A glutamate, lying on a helix just one turn from a pair of phenylalanines, marked out this site on a DUF507 family protein from Aquificota. The starting binder was a three-helix minibinder of 69 residues.

Target: MMSRERMFYLAEKISDELKKSGIKIKDSRKLRSVIINTLTEEVRFFETLDREARDRISKMSKPVAEGSGEWLALYERYFEEAFRKRVRI

Starting binder: MRAVEALFEAFMGEILRSGLDDDSPEYLDALRRILRVLSEYPRGLSEYMIMYLALAIFIRVIKLAREEQ

This is the structural model for those sequences.
């Protein structure tokens, strides 16, 4: 899971890169805050999707070993299905 | 990929709802820059998580830029 320090690092890097673009942003602190808040919210959203996908696999009548190829295929499918139902953009 | 298609549909929907249907080069450049930074830091993020984060950040940054004008 992405740490708070990593989120701050990414927000600073993204802010620096956006200043090189043609987009006009007057308040640099607000820009950084918007990026940090977005990262925080969406990582929490991803954690919810991860939990749902894992729960769905664990409730299957036939056991599937975590980390197996079958498990990874199911996880990807169930994560994507949960994501599609809850797209928040 | 199914997740990529869902992300694209959600992105287009949000663009239309927000009135962000401007395809100006500076918006595209901004999105590509966000993607590049997120892609260079891949640990713990799948390809579609990177795409989703980039779009989520992009939409909110563009709204901020328009509110400041």
């Amino acid at each position: 899971m992405m740490s708070r320090e990593r989120m701050f690092y990414l927000a600073e890097k993204i802010s620096d890169e956006l200043k090189k673009s043609g987009i006009k942003i007057k308040d640099s602190r607000k820009l950084r805050s918007v990026i940090i808040n977005t990262l925080t919210e969406e990582v929490r959203f991803f954690e919810t999707l991860d939990r749902e996908a894992r729960d769905r696999i664990s409730k299957m009548s036939k056991p599937v070993a975590e980390g197996s190829g079958e498990w990874l295929a199911l996880y990807e499918r169930y994560f994507e299905e949960a994501f599609r139902k809850r797209v928040r953009i | 990929m199914r997740a990529v298609e869902a992300l694209f549909e959600a992105f287009m929907g949000e663009i239309l709802r927000s009135g962000l249907d401007d395809d100006s080069p500076e918006y595209l450049d901004a999105l590509r820059r966000i993607l590049r930074v997120l892609s260079e830091y891949p640990r713990g993020l799948s390809e579609y998580m990177i795409m989703y984060l980039a779009l989520a950040i992009f939409i909110r940054v563009i709204k901020l830029a328009r509110e400041e004008q």

That glutamate, the target's Glu42, faced the binder's third helix, as did its neighbor Phe46. All structures and effects on binding here came from computational prediction, not from experiments. Each variant carried mutations in the binder and was compared with the reference, the best design up to that point.

## Variant 1

Ala30Gln replaced a second-helix alanine that rested on the target's Ile23. Binding after the mutation was predicted to be about the same, so the reference stayed. Gln30 also reached target Leu18, but binder Tyr27 lost Ile23, suggesting an even trade.

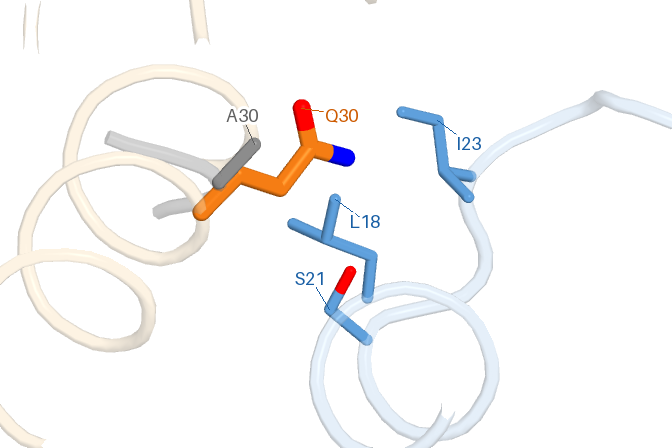
Ala30Gln beside target Leu18, Ser21 and Ile23, with the old side chain gray, the new one orange and target residues blue. Only one of the repeated predictions is pictured each time, with dashes for its possible hydrogen bonds; the text goes by what most predictions agree on, which may be fewer bonds.

## Variant 2

Arg2Tyr changed a first-helix residue that grazed target Glu80 and Arg84, while Arg33Lys changed one that lay against Lys20 and formed a salt bridge with Glu17. With both made, predicted binding was comparable, and neither was kept. Tyr2 hydrogen-bonded to target Arg84 through backbone. Lys33 added Ser21 but lost the salt bridge, which therefore seemed dispensable here.

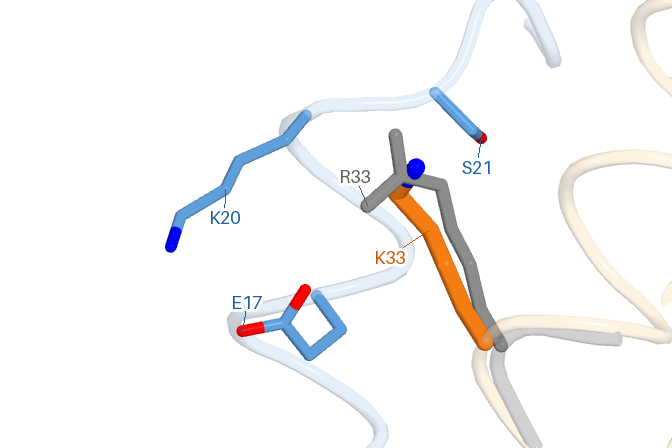
Arg33Lys with target Glu17, Lys20 and Ser21.

## Variant 3

Glu14Asp shortened a first-helix side chain touching target Ile89, and Ala65Glu lengthened a third-helix one that skimmed the target's Ile23–Ile25 loop. The variant was expected to bind about as tightly as the reference and was set aside. Glu65 settled against that loop and hydrogen-bonded to the Lys24 backbone, while Asp14 drew away from Ile89. Gain and loss may have cancelled.

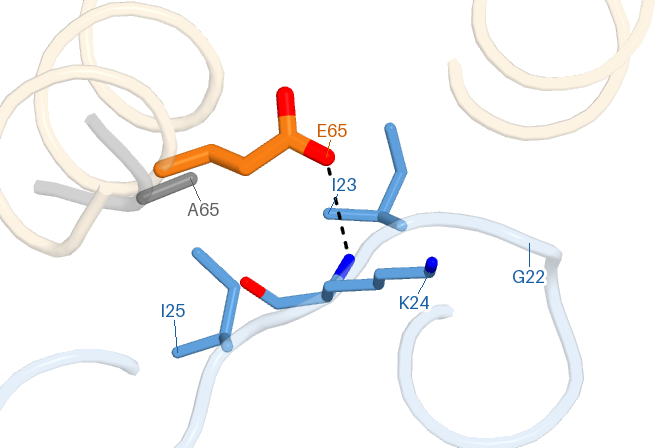
Ala65Glu with target Gly22, Ile23, Lys24 and Ile25.

## Variant 4

Phe11Tyr added a hydroxyl to a first-helix ring with no lasting target contact. Computed binding was essentially unchanged, as was the reference. Tyr11 found no partner on the target either, the likely reason it mattered little.

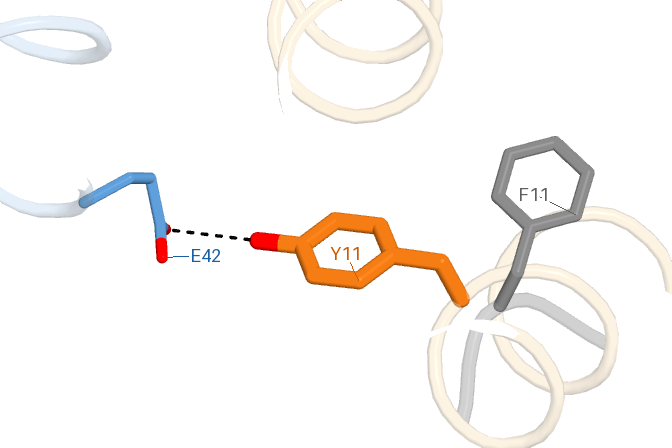
Phe11Tyr with target Glu42.

## Variant 5

Leu55Ile altered a third-helix residue without a stable target contact, and Ala65Glu again replaced the alanine at the edge of the target's loop. With these mutations, binding was predicted to be better, and this became the reference. Ile55 reached target Ile89, Glu65 repeated its loop contacts, and binder Tyr48 and Met49 picked up target Phe83 and Phe79. Broader hydrophobic packing probably helped, though neither mutation was tested alone.

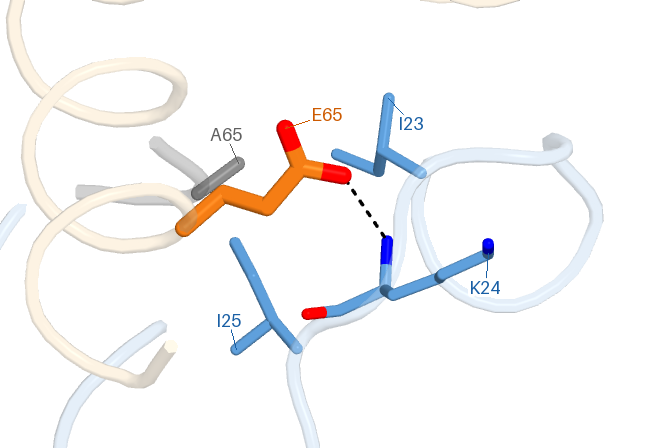
Ala65Glu with target Ile23, Lys24 and Ile25.

## Variant 6

Leu38Ala trimmed a second-helix leucine lying on target Ile14, and Ala56Glu replaced a third-helix alanine that brushed Thr38, Glu42 and Ile89. The model favored weaker binding than the reference, so both were dropped. Ala38 no longer reached the target, and Glu56 put a negative charge beside Glu42. Lost packing, repulsion or both could have been responsible.

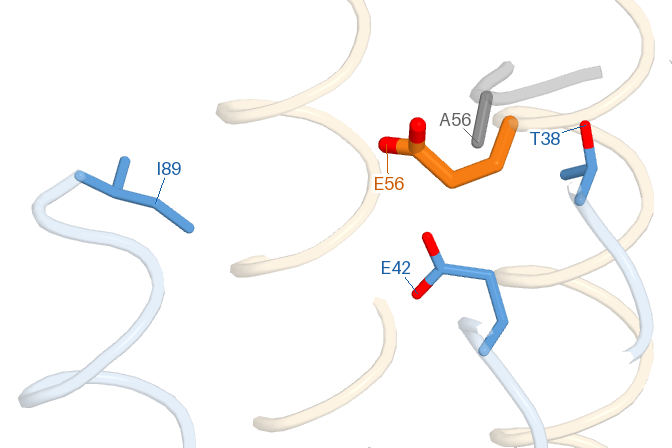
Ala56Glu with target Thr38, Glu42 and Ile89.

## Variant 7

Met1Lys and Arg2Tyr changed the binder's N-terminus, where both old residues were marginally in contact with target Glu80, and Arg2 also with Arg84. Predicted binding stayed about the same, and the reference stood. Tyr2 leaned on Arg84 while Lys1 remained peripheral, suggesting that this end contributed little.

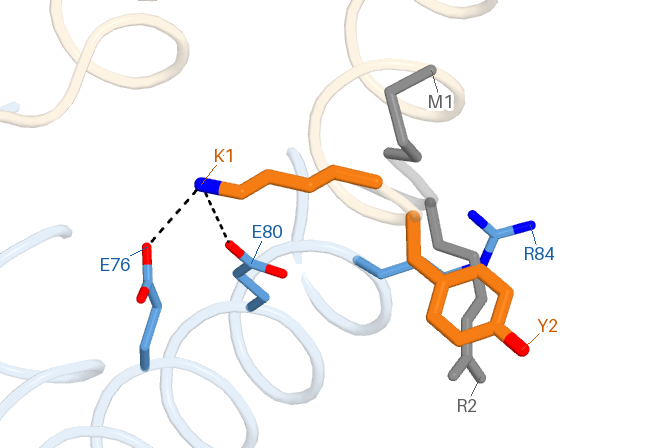
Met1Lys and Arg2Tyr with target Glu76, Glu80 and Arg84.

## Variant 8

Ala30Met enlarged the residue on target Ile23, and Arg43Lys changed a loop residue with no consistent target contact in the reference. With both in place, modelled binding was poorer, and the variant was discarded. Met30 added target Leu18, but binder Glu26 and Tyr27 lost Gly22 and Ile23. Lys43 made no lasting contact. Glutamine had been tolerated at position 30, so size alone was an unconvincing explanation, and the cause remained open.

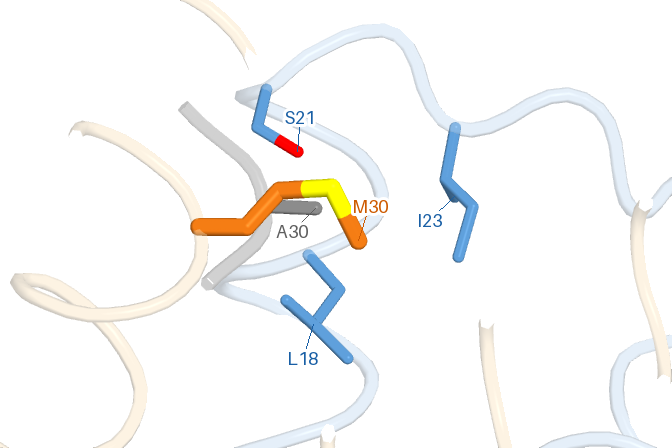
Ala30Met with target Leu18, Ser21 and Ile23.

## Variant 9

Asp29Glu lengthened a second-helix acid that just reached target Ser21. The variant was expected to bind much as the reference did and was not retained. Glu29 lay against Ser21, but this small contact at the rim apparently added little.

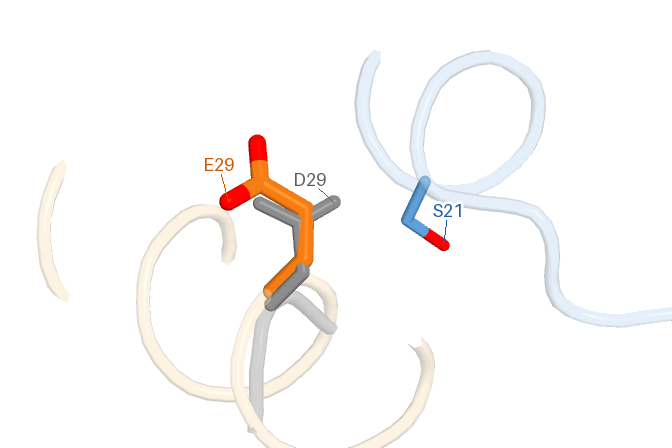
Asp29Glu with target Ser21.

## Variant 10

Ile34Tyr replaced a second-helix residue nestled against target Ile14 and Leu18, and Leu53Lys a third-helix residue against Glu42 and Phe46. Binding afterward was predicted to be far weaker, and both were rejected. The binder could not be placed reliably, so no new contacts could be read. A bulky ring in a snug site or a charge in a largely hydrophobic one could each have disrupted the interface.

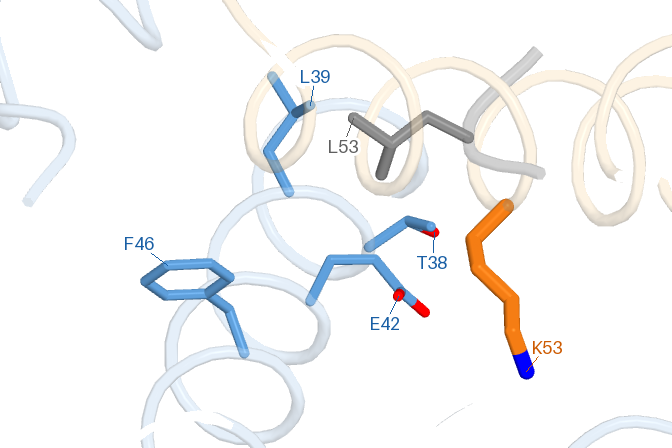
Leu53Lys with target Thr38, Leu39, Glu42 and Phe46.

## Variant 11

Glu65Lys reversed the charge of the residue that lay along target Ile23–Ile25 and hydrogen-bonded to the Lys24 backbone. With lysine there, predicted binding was comparable, and Glu65 stayed. Lys65 held only Ile25, so the hydrogen bond appeared inessential. That hinted, without proof, that Ile55 had mattered more in variant 5.

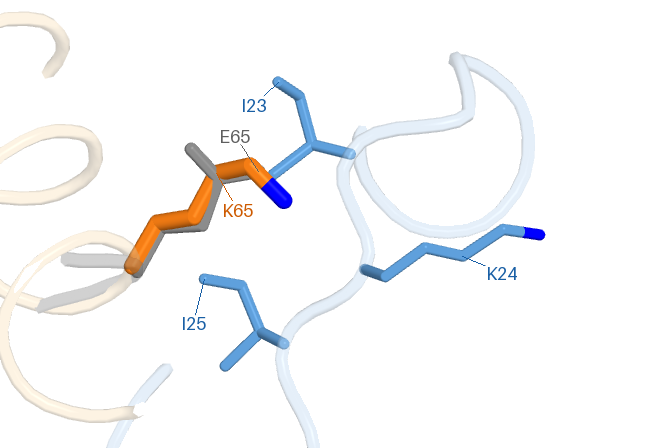
Glu65Lys with target Ile23, Lys24 and Ile25.

## Variant 12

Val37Trp enlarged a second-helix valine seated among target Lys13, Ile14 and Glu17. The variant was expected to bind more weakly than the reference, so valine remained. Trp37 touched the same residues, and the contacts alone did not explain the decline. The indole may have been too large for close helix-to-helix packing.

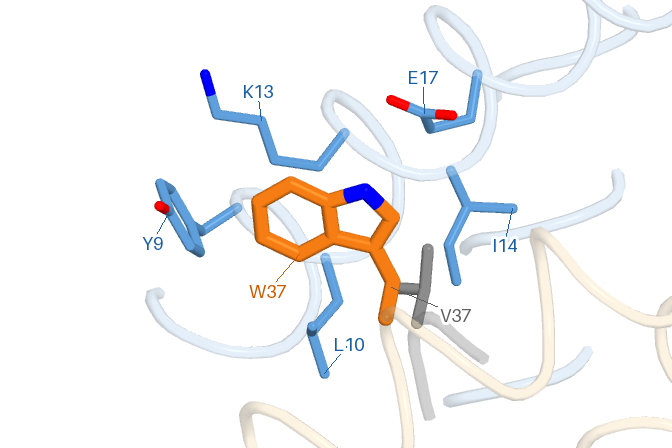
Val37Trp with target Tyr9, Leu10, Lys13, Ile14 and Glu17.

## Variant 13

Asp29Asn neutralized the acid near target Ser21. Glu68Lys reversed a charge at the end of the third helix, where glutamate touched target Ile25 and hydrogen-bonded to the Lys26 backbone. Computed binding was weaker, and neither was carried forward. Asn29 rested on Ser21, but Lys68 lost its hold on the target. Lysine cannot accept a hydrogen bond through its side chain and may have been repelled by this lysine-rich loop, though its effect was not isolated.

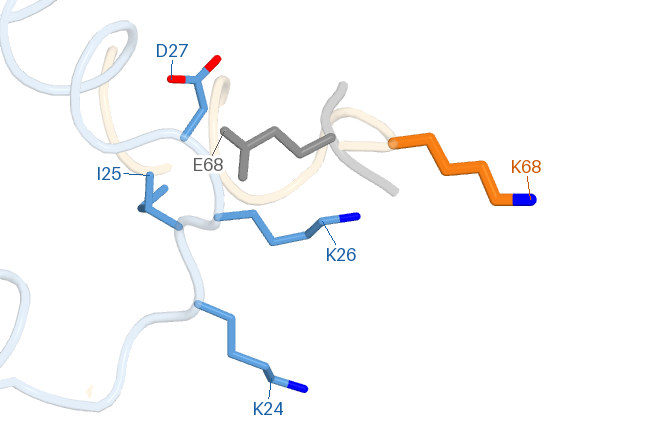
Glu68Lys with target Lys24, Ile25, Lys26 and Asp27.

## Variant 14

Both mutations lay in the third helix. Tyr48Phe removed the hydroxyl from a ring on target Phe79, Glu80 and Phe83, and Arg60His replaced an arginine that touched Thr38 and formed salt bridges with Glu41 and Glu42. With both made, binding was predicted to be comparable, leaving the reference in place. Phe48 kept only Phe83, and His60 lost the salt bridges. These may have been worth little because water competes for exposed charges.

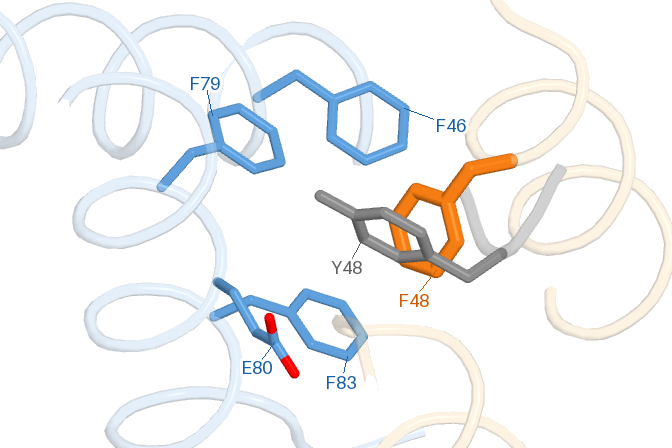
Tyr48Phe with target Phe46, Phe79, Glu80 and Phe83.

## Variant 15

Phe11Leu changed the first-helix ring that had no regular target partner, and Gln69Met the last residue, which grazed target Lys24. The variant was expected to bind less tightly and was dropped. Neither new side chain engaged the target, while binder Leu45, Tyr48 and Tyr52 lost Phe46, Phe83 and Val87, respectively. Direct contacts offered no explanation, though a smaller residue at position 11 might have loosened the binder's own packing.

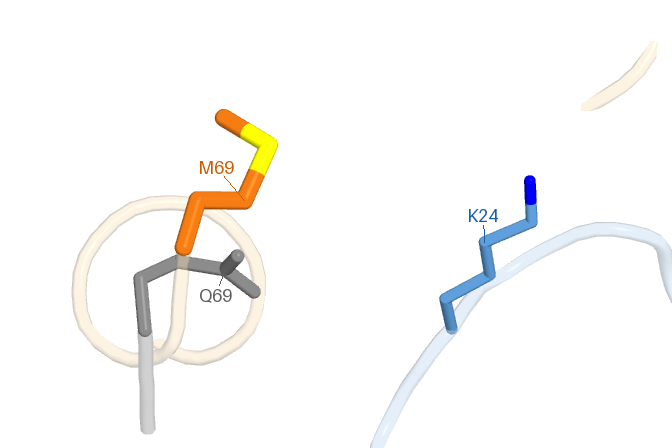
Gln69Met with target Lys24.

## Variant 16

Leu53Met replaced the leucine lying against target Glu42 and Phe46. Binding after this mutation was predicted to be stronger, making it the new reference. Met53 kept Phe46 and left Glu42, which binder Ala56 now touched. A flexible, unbranched, uncharged chain probably fitted better against the aromatic ring.

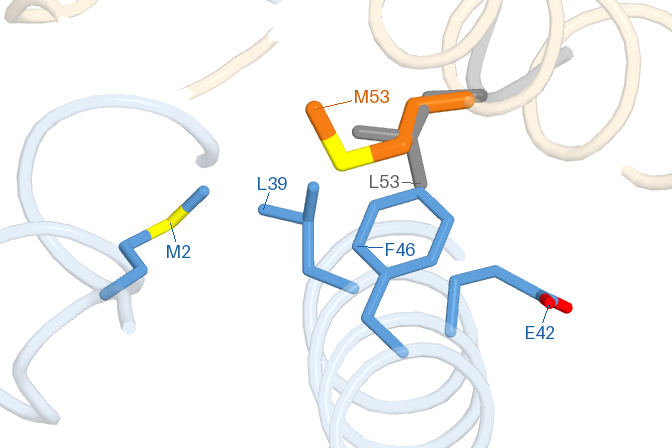
Leu53Met with target Met2, Leu39, Glu42 and Phe46.

## Variant 17

Met12Leu altered a first-helix residue with no persistent target contact, and Ala56Lys replaced the alanine on target Glu42. With the pair, modelled binding was poorer, so neither was kept. Leu12 stayed off the target, and Lys56 touched Glu42 without forming a salt bridge. Binder Ala3 and Ala6 lost their contacts with target Glu80, Phe83 and Arg84. Variants with either charge at position 56 had now scored lower, suggesting limited room, although each carried a second mutation.

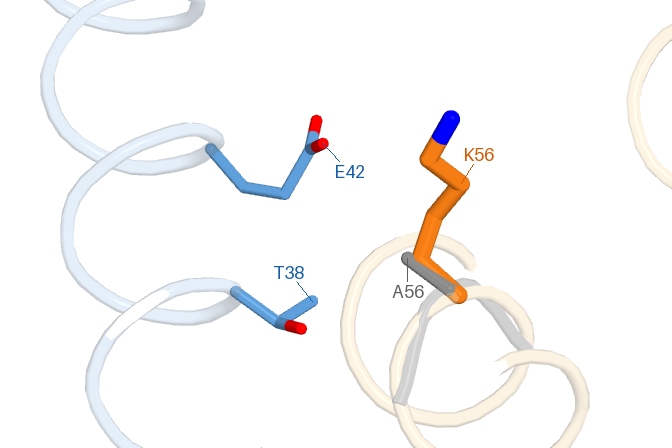
Ala56Lys with target Thr38 and Glu42.

## Variant 18

Glu14Phe replaced the acid on target Ile89, and Arg33Gln the arginine that touched Lys20 and paired with Glu17. The variant was expected to bind more weakly than the reference and was abandoned. Phe14 hardly reached Ile89, and Gln33 kept only an uncharged contact with Glu17. Lysine had lost the same salt bridge without evident cost, so the loss of positive charge or a poor fit of Phe14 seemed more likely causes.

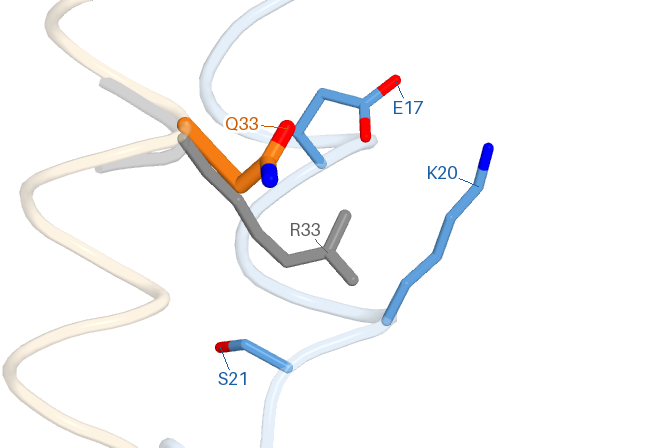
Arg33Gln with target Glu17, Lys20 and Ser21.

## Variant 19

Tyr41Asp and Leu45Tyr changed the loop between the binder's second and third helices, where Tyr41 touched target Met2, Arg6 and Leu10, and Leu45 touched Phe46. Predicted binding was stronger, and both were adopted. Asp41 formed a salt bridge and a backbone hydrogen bond with Arg6, Tyr45 spanned Met2 and Phe46, and binder Leu38 gained target Leu10. The loop seemingly acquired a charge pair while its neighbors took over the old ring's hydrophobic contacts, but the two mutations' shares were not separated.

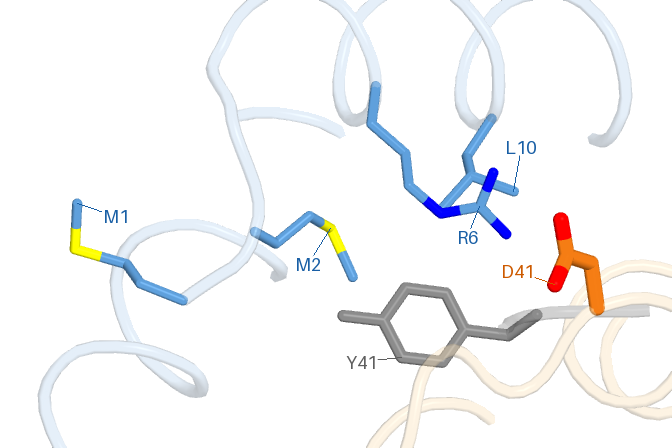
Tyr41Asp with target Met1, Met2, Arg6 and Leu10.

## The resulting design

Variant 19 was the best overall, carrying Tyr41Asp, Leu45Tyr, Leu53Met, Leu55Ile and Ala65Glu. It was predicted to bind far better than the starting design, with a confidently modelled interface.

Final binder: MRAVEALFEAFMGEILRSGLDDDSPEYLDALRRILRVLSEDPRGYSEYMIMYMAIAIFIRVIKLEREEQ

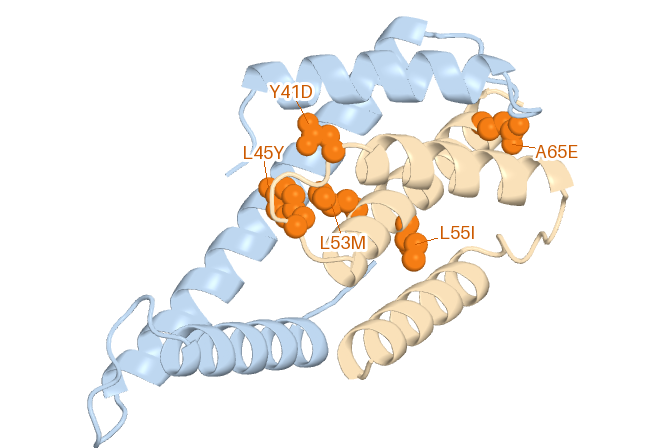
The whole final complex, with the target pale blue, the binder pale orange and the side chains that differ from the start as orange spheres.

## What the predictions favored

The predictions favored a broad, closely fitted hydrophobic interface. Binder Ile34, Val37 and Leu38 supplied aliphatic cover for target Leu10, Ile14 and Leu18. Binder Tyr45, Met49, Tyr52 and Met53 gathered around target Phe46, and Ile55 joined the packing on Ile89. Methionine at position 53 was the only improvement shown by a mutation on its own. Tyr52, which also hydrogen-bonded to target Glu42, was never varied, nor were Ile57, Val61 and Leu64 further along the helix, so their roles rested on the modelled structure.

At the edges, the favored design had an acid at position 41 for target Arg6, a glutamate at 68 for the backbone around Lys26 and a positive residue at 33 near Glu17. Each preference came from paired mutations and remained tentative. Positions 1, 2, 29 and 65 tolerated change, as did 48 and 60 together.

The predictions disfavored tryptophan at position 37 and, most strongly, tyrosine at 34 combined with lysine at 53. Less certainly, they argued against trimming Leu38, shrinking Phe11 or replacing Ala56 with a long charged side chain, even one opposite in charge to the target's Glu42.